# Fitting a minibinder to a greasy patch with charged neighbours

The binding site on this helix-turn-helix domain-containing protein from Actinomycetes poses a mixed chemical problem. Leucine and isoleucine side chains, which tend to hide from water, lie beside acidic and basic ones, which need water or a polar partner. A binder has to accommodate both.

Target sequence: MDTAPLVTAVPPRHLYRVPEAMRLLALSRSVIYELMRAGRLKFVKEGRATRIPATAIKNYLELLDQEAGGCYGETA

Starting minibinder, 69 residues: SPEVERLLRELERTDAPGVIVRIGIRLVRHRTRRAREVMRMVVEKADRMEGMPEPFRDQLRKLQRRLNQ

In silico complex, binder last:
């Protein structure tokens, strides 16, 4: 029987594979890679594999929140 | 609000956790009774989802508190 890790004891370091991030965000693979190239979605390398931390996805969504609510920056 | 109704329709057609969080982010800006209703539906759907990551559920709870303040 596996003991489930405690949420409070495990930091939000869960690493997603690119297909998992695509499903979580409902974005195409090319859009995911574009976001990574632009620095809007953080990632790490595990050898040659690309992994996306759960915190990177959370931060990307917070960035969208700021951009959508940033009335000062959007109005001239 | 046309945008709140659009967000409700989007909620009904998606099972992607990140899209659900994005819907919540947009809803908070519409400080109306209808937006609070739709946010309740968002949180209820997230509670039913086995694949909803804990940080995303926590973010939705914070957004709901902001909208309800």
């Amino acid at each position: 029987m596996d003991t489930a890790p405690l949420v409070t004891a495990v930091p939000p370091r869960h690493l997603y594979r690119v297909p998992e991030a695509m499903r979580l965000l409902a974005l195409s693979r090319s859009v995911i890679y574009e976001l990574m190239r632009a620095g809007r979605l953080k990632f790490v390398k595990e050898g040659r594999a690309t992994r996306i931390p759960a915190t990177a996805i959370k931060n990307y969504l917070e960035l969208l929140d700021q951009e959508a609510g940033g009335c000062y920056g959007e109005t001239a | 609000s046309p945008e709140v109704e659009r967000l409700l329709r989007e909620l009904e057609r998606t099972d992607a956790p990140g899209v659900i969080v994005r819907i919540g982010i947009r809803l908070v800006r519409h400080r109306t009774r209808r937006a609070r209703e739709v946010m309740r539906m968002v949180v209820e759907k997230a509670d039913r989802m086995e694949g909803m990551p804990e940080p995303f559920r926590d973010q939705l709870r914070k957004l709901q508190r902001r909208l309800n303040q």

All structures and binding effects here come from computation, not measurement.

In the starting model, the binder's helix 2 runs from the target's Leu24 past Leu61 to Asp65. A binder loop also touches the target's Leu24, and helix 4 reaches its Ile57 and Asp65. Every swap is made in the binder, and each mutant is compared with the baseline, the best design up to that point.

## 1. Aspartate in place of Pro55

What is the predicted effect of aspartate in place of Pro55 on binding? Neutral. In helix 4, the proline only grazes the target's Lys58, while the aspartate rests against it without forming a salt bridge. The binder shifts, gaining contact with the target's Ala26 and Leu24 as its own Ile25 leaves the target's Asp65. These changes may offset one another, and the baseline stays.

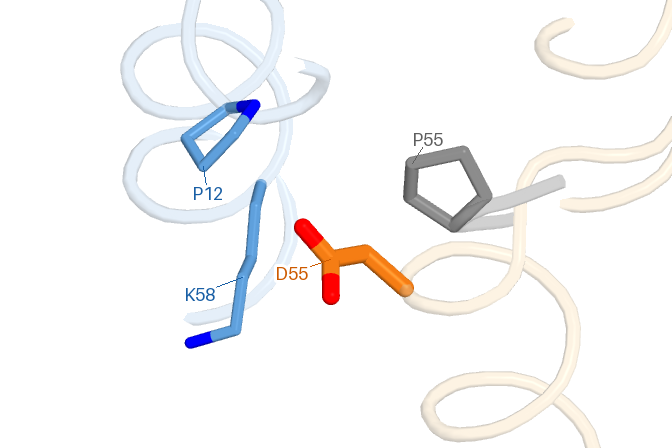
Aspartate (orange) in place of the binder's Pro55 (gray), with the target's Pro12 and Lys58 in blue. Here and below, any dashes link polar atoms that lie close in one sampled model; the text follows the consensus of the predictions, so the two can differ.

## 2. Alanine in place of Arg29

Does alanine in place of Arg29 compromise binding? No, predicted binding is intact. This helix 2 arginine forms a salt bridge and a backbone hydrogen bond with the target's Asp65 and touches its Ala68. Alanine gives all that up, but a new salt bridge between the binder's Lys62 and the target's Glu62 may compensate. With no net gain, the swap is dropped.

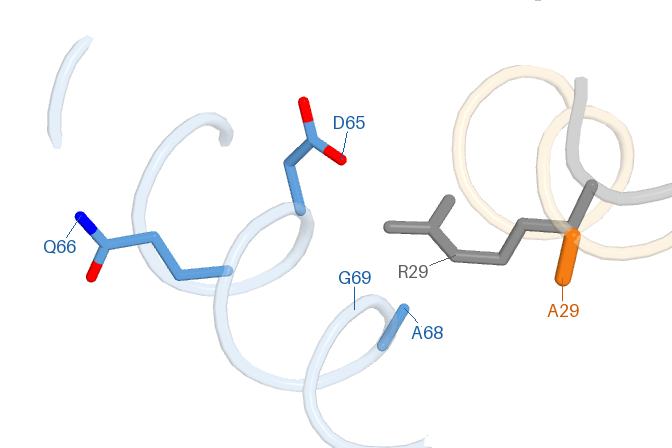
Alanine in place of Arg29, with the target's Asp65, Gln66 and Ala68.

## 3. Phenylalanine in place of Val19

With phenylalanine in place of Val19, would the complex be more or less stable? Less stable, in the model. The valine, in helix 2, brushes the target's Leu24, Leu25 and Ala26. The mutant cannot be placed reliably on the target, perhaps because a rigid aromatic ring fits this edge poorly. Valine stays.

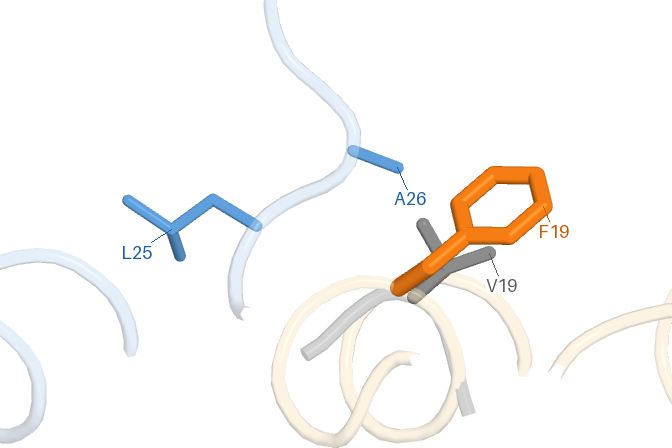
Phenylalanine in place of Val19, with the target's Leu25 and Ala26.

## 4. Leucine in place of Val19

What is the expected effect of leucine in place of Val19? Neutral. Leucine turns a glancing touch on the target's Ala26 into steady contact. The position seems to accept a somewhat larger aliphatic side chain more readily than a ring, but gains nothing from it, so the baseline stands.

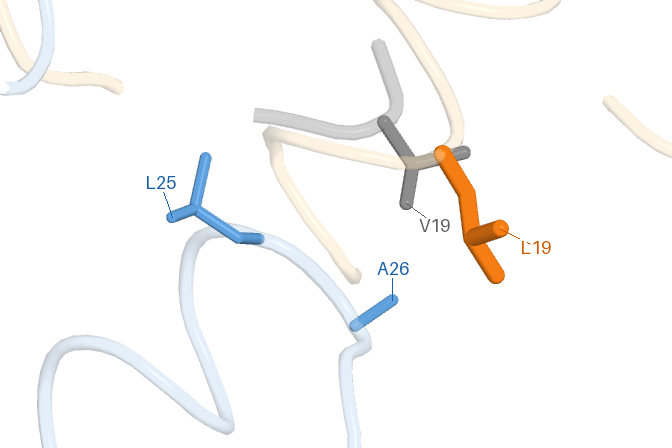
Leucine in place of Val19, with the target's Leu25 and Ala26.

## 5. Tyrosine in place of Pro17

Does tyrosine in place of Pro17 compromise binding? Yes, predicted binding weakens. The proline begins helix 2 and lies against the target's Leu24, whereas the mutant finds no dependable binding arrangement. Proline's compact ring may both start the helix and fit the leucine in a way tyrosine cannot. Proline is retained.

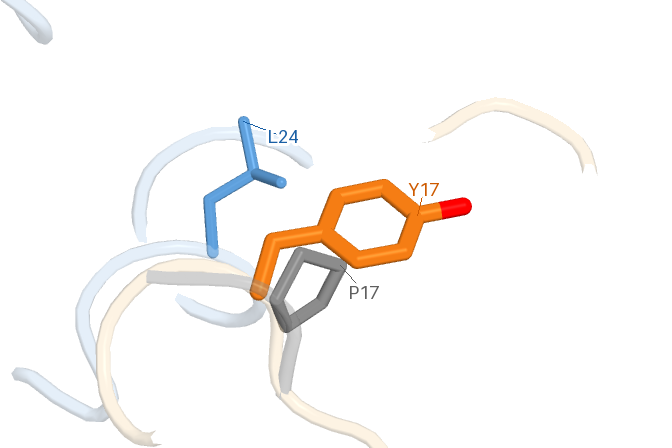
Tyrosine in place of Pro17, with the target's Leu24.

## 6. Proline in place of Arg22

Would proline in place of Arg22 make the complex more or less stable? Less stable, by prediction. The arginine only skims the target's Leu64, yet with proline the binder's placement becomes uncertain. The likely cause is the backbone: proline lacks the amide hydrogen needed for hydrogen bonding within helix 2. The swap is discarded.

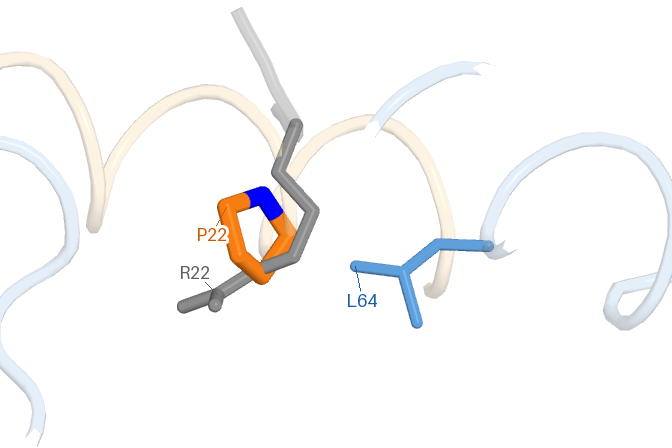
Proline in place of Arg22, with the target's Leu64.

## 7. Tryptophan in place of Arg29

What effect does tryptophan in place of Arg29 have on computed binding? A negative one. Arginine engages the target's Asp65 and Ala68, while the mutant has no well-defined position on the target. Since alanine is tolerated here, tryptophan's bulk is a likelier cause than the missing charge. Arginine stays.

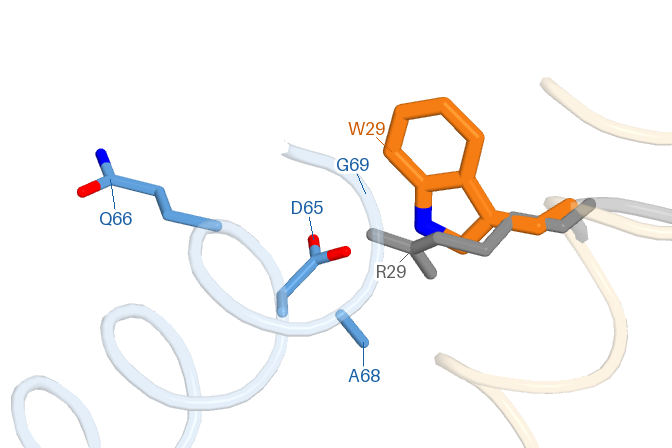
Tryptophan in place of Arg29, overlaid on the baseline's pose, with the target's Asp65, Gln66 and Ala68.

## 8. Arginine in place of Glu54

Is binding compromised by arginine in place of Glu54? No, it is predicted to hold. Neither side chain keeps steady contact with the target from this helix 4 position. Elsewhere, the binder's Val19 meets the target's Ala26, and the binder's Arg22 hydrogen-bonds to the backbone of the target's Leu25. These additions bring no clear benefit, and the swap is left out.

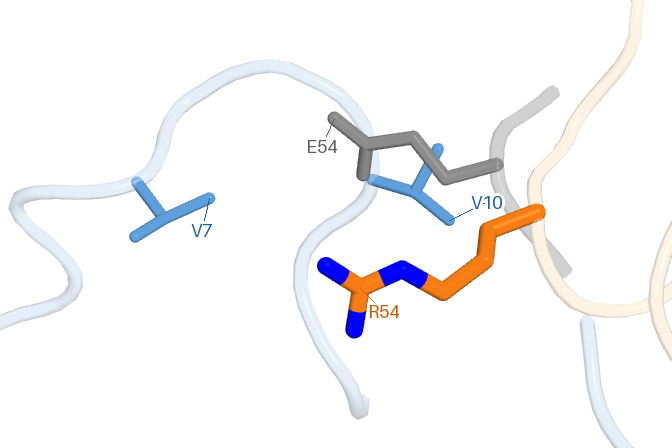
Arginine in place of Glu54, with the target's Val7 and Val10.

## 9. Lysine in place of Met41

If the binder had lysine in place of Met41, would the complex be more or less stable? About equally stable, as modelled. The position lies in helix 3, and neither residue steadily touches the target, which probably explains why the added charge matters little. The baseline is unchanged.

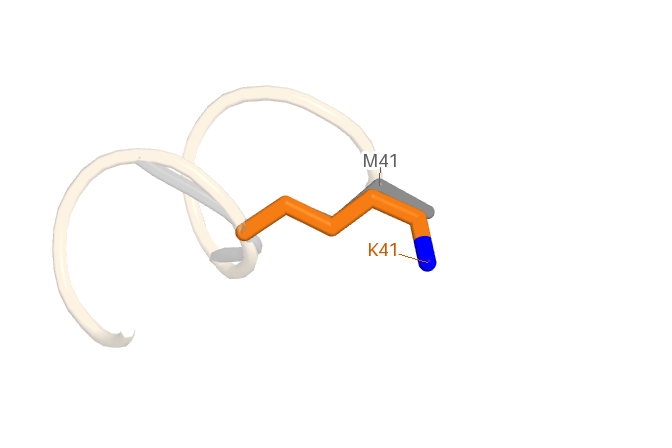
Lysine in place of Met41, with the earlier binder overlaid on the mutant's pose and no target residue close enough to draw.

## 10. Tyrosine in place of Gly18

What is the predicted effect of tyrosine in place of Gly18? Negative. This helix 2 glycine makes a backbone-to-backbone hydrogen bond with the target's Leu24. So close an approach plausibly leaves no room for a large side chain, and the mutant does not settle convincingly on the target. Glycine is kept.

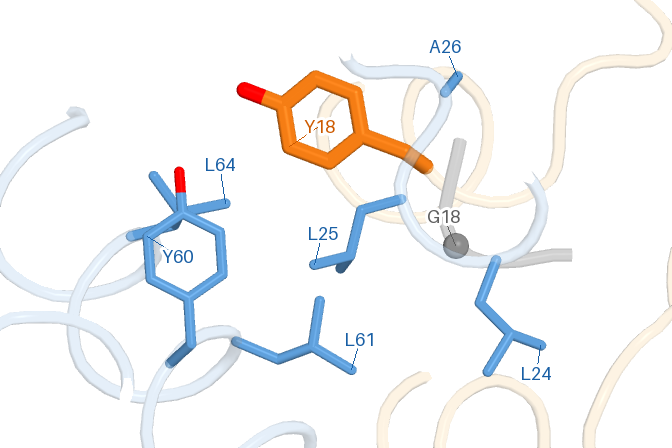
Tyrosine in place of Gly18, with target residues including Leu24, Leu25, Tyr60 and Leu61.

## 11. Aspartate in place of Phe56

Does aspartate in place of Phe56 compromise binding? Yes, modelled binding suffers. The phenylalanine reaches from helix 4 to the target's Ile57, and with aspartate no reliable complex emerges. The swap probably removes hydrophobic cover while putting a charge against a greasy surface. It is not adopted.

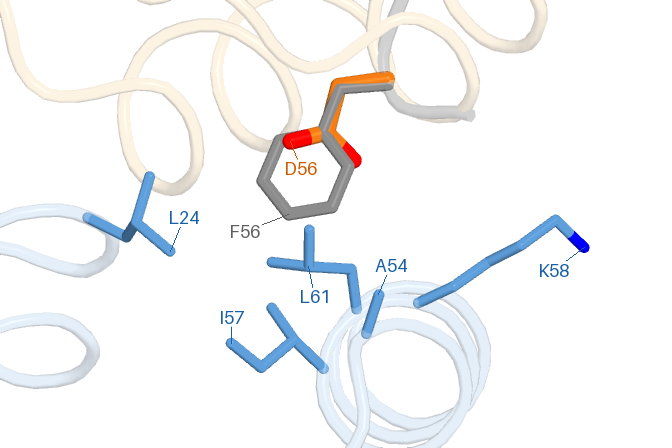
Aspartate in place of Phe56, overlaid on the baseline's pose, with the target's Leu24, Ile57 and Leu61.

## 12. Lysine in place of Gln59

With lysine in place of Gln59, would the complex be more or less stable? Much more stable, by prediction. The helix 4 glutamine makes only light contact with the target's Lys58, Leu61 and Glu62. Lysine lies against the target's Glu62 and Asp65 and forms salt bridges with both. These acids sit about a helical turn apart, so one flexible, positive side chain seems well suited to them. This mutant becomes the baseline.

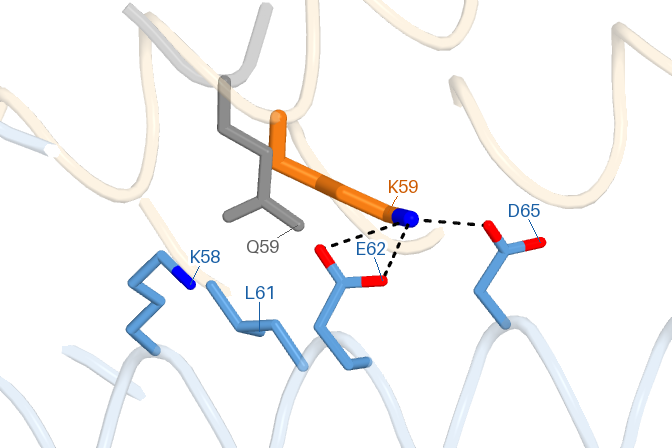
Lysine in place of Gln59, with the target's Lys58, Leu61, Glu62 and Asp65.

## 13. Glutamine in place of Arg66

What is the effect of glutamine in place of Arg66 on computed binding? Strongly negative. Farther along helix 4, the arginine forms a salt bridge with the target's Asp65. Neutral glutamine cannot, and the mutant's binding geometry is unresolved. The binder's Lys59 apparently does not make this second positive charge redundant. The baseline keeps both.

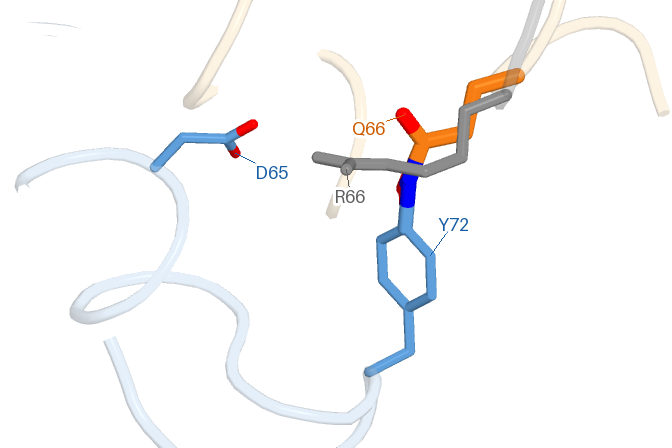
Glutamine in place of Arg66, with the target's Asp65 and Tyr72.

## 14. Lysine in place of Arg31

Does lysine in place of Arg31 compromise binding? No, expected binding is about the same. The swap preserves the charge at a loop position where neither residue has a lasting target contact, so there is probably little to change. Arginine remains.

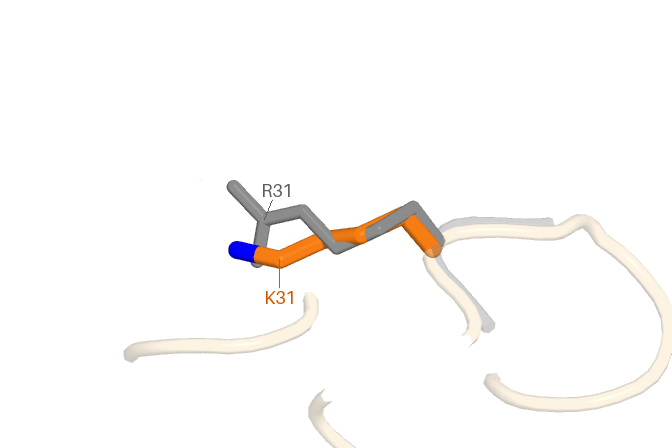
Lysine in place of Arg31, with no target residue close enough to draw.

## 15. Glycine in place of Met52

Would glycine in place of Met52 make the complex more or less stable? Far more stable, in the model. Neither loop residue holds a contact with the target. However, the binder's Pro55 now meets the target's Ile57, and the binder's Lys59 meets the target's Leu61. Glycine allows backbone angles that other residues resist, which may let helix 4 seat better on the hydrophobic patch. The swap joins Lys59 in the baseline.

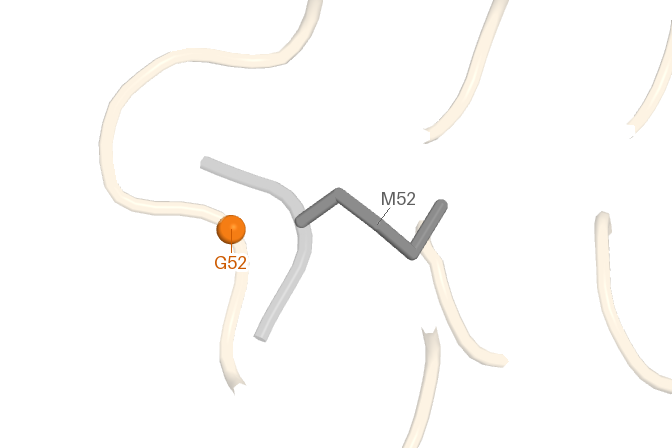
Glycine in place of Met52, with no target residue near enough to show.

## 16. Methionine in place of Ile25

What is the predicted effect of methionine in place of Ile25? Negative. Both side chains contact the target's Leu64 and Asp65, and the losses appear elsewhere in helix 2. The binder's Val21 and Arg22 lose their contacts with the target's Leu61 and Leu64, respectively. The longer, floppier methionine may disturb how the helix sits. Isoleucine stays.

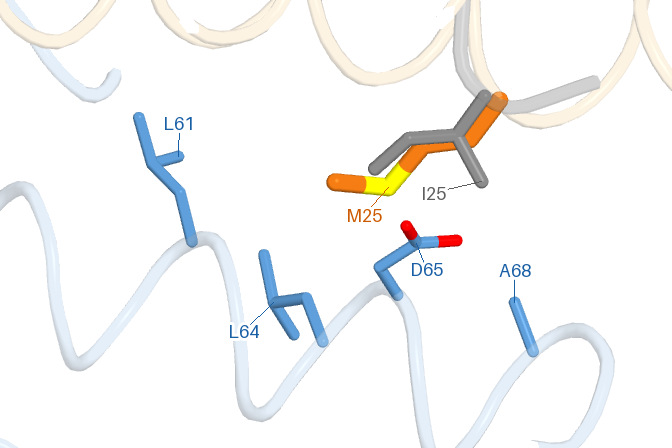
Methionine in place of Ile25, with the target's Leu61, Leu64, Asp65 and Ala68.

## 17. Threonine in place of Ala16

Is binding compromised by threonine in place of Ala16? No, modelled binding is intact. From the loop before helix 2, alanine grazes the target's Arg23, Leu24 and Ala26. Threonine makes firmer contact with that Ala26, but the binder's Arg22 comes off the target's Leu64. The trade appears even, and alanine is kept.

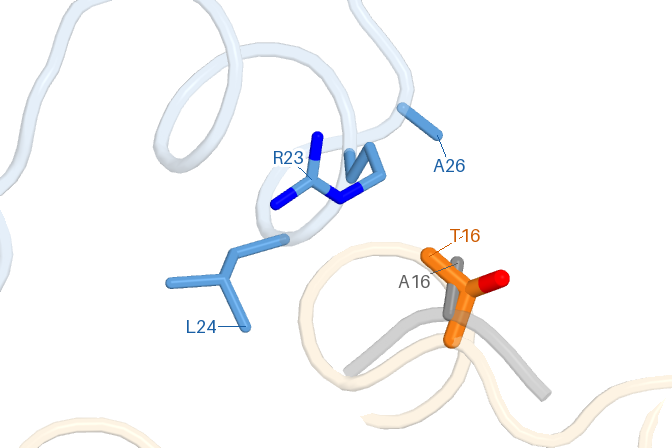
Threonine in place of Ala16, with the target's Arg23, Leu24 and Ala26.

## 18. Glutamate in place of Asp58

With glutamate in place of Asp58, would the complex be more or less stable? About equally stable, by prediction. The helix 4 aspartate has no steady target partner, whereas the longer glutamate forms a salt bridge with the target's Lys58. That pairing may only just repay the cost of shedding water and restraining two flexible side chains. The swap is not carried forward.

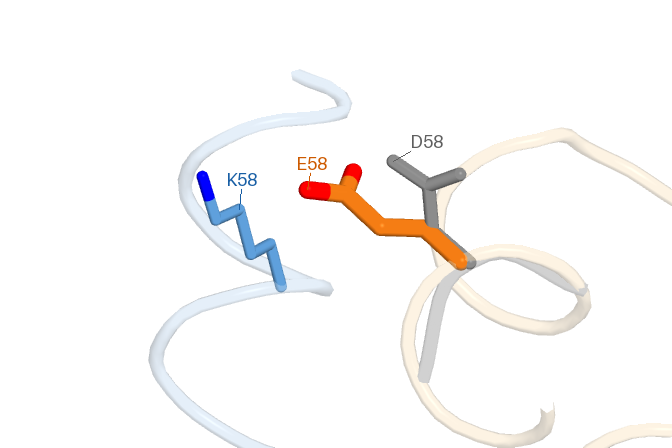
Glutamate in place of the binder's Asp58, with the target's Lys58 and the earlier binder overlaid on the mutant's pose.

## What this target wants from a binder

The best design carries glycine in place of Met52 and lysine in place of Gln59. It is predicted to bind far better than the start, with a confidently modelled interface.

Final sequence: SPEVERLLRELERTDAPGVIVRIGIRLVRHRTRRAREVMRMVVEKADRMEGGPEPFRDKLRKLQRRLNQ

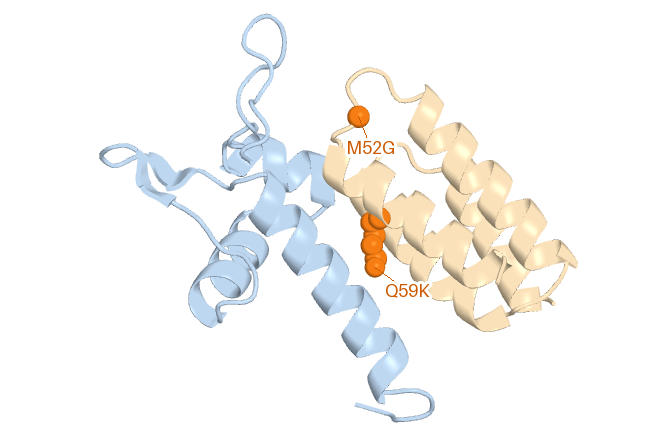
The final complex, with the target pale blue, the binder pale orange and the changed positions, Gly52 and Lys59, as orange spheres.

The predictions favor close nonpolar cover for the target's Leu24, Leu25, Ile57, Leu61 and Leu64. In the final binder, Pro17, Val21 and Ile25 supply compact side chains from helix 2, and tiny Gly18 bonds backbone to backbone with the target. The binder's Pro53, Pro55 and aromatic Phe56 add further cover, apparently helped by a flexible glycine at position 52.

They also favor long, positive side chains at binder positions 59 and 66, facing the acidic patch formed by the target's Glu62 and Asp65. Salt bridges differ in value, since removing the one from binder position 29 or adding one at 58 changes little.

The predictions argue against aromatic bulk at binder positions 17, 18, 19 and 29, proline at 22, methionine at 25, an acid at 56 and loss of the positive charge at 66.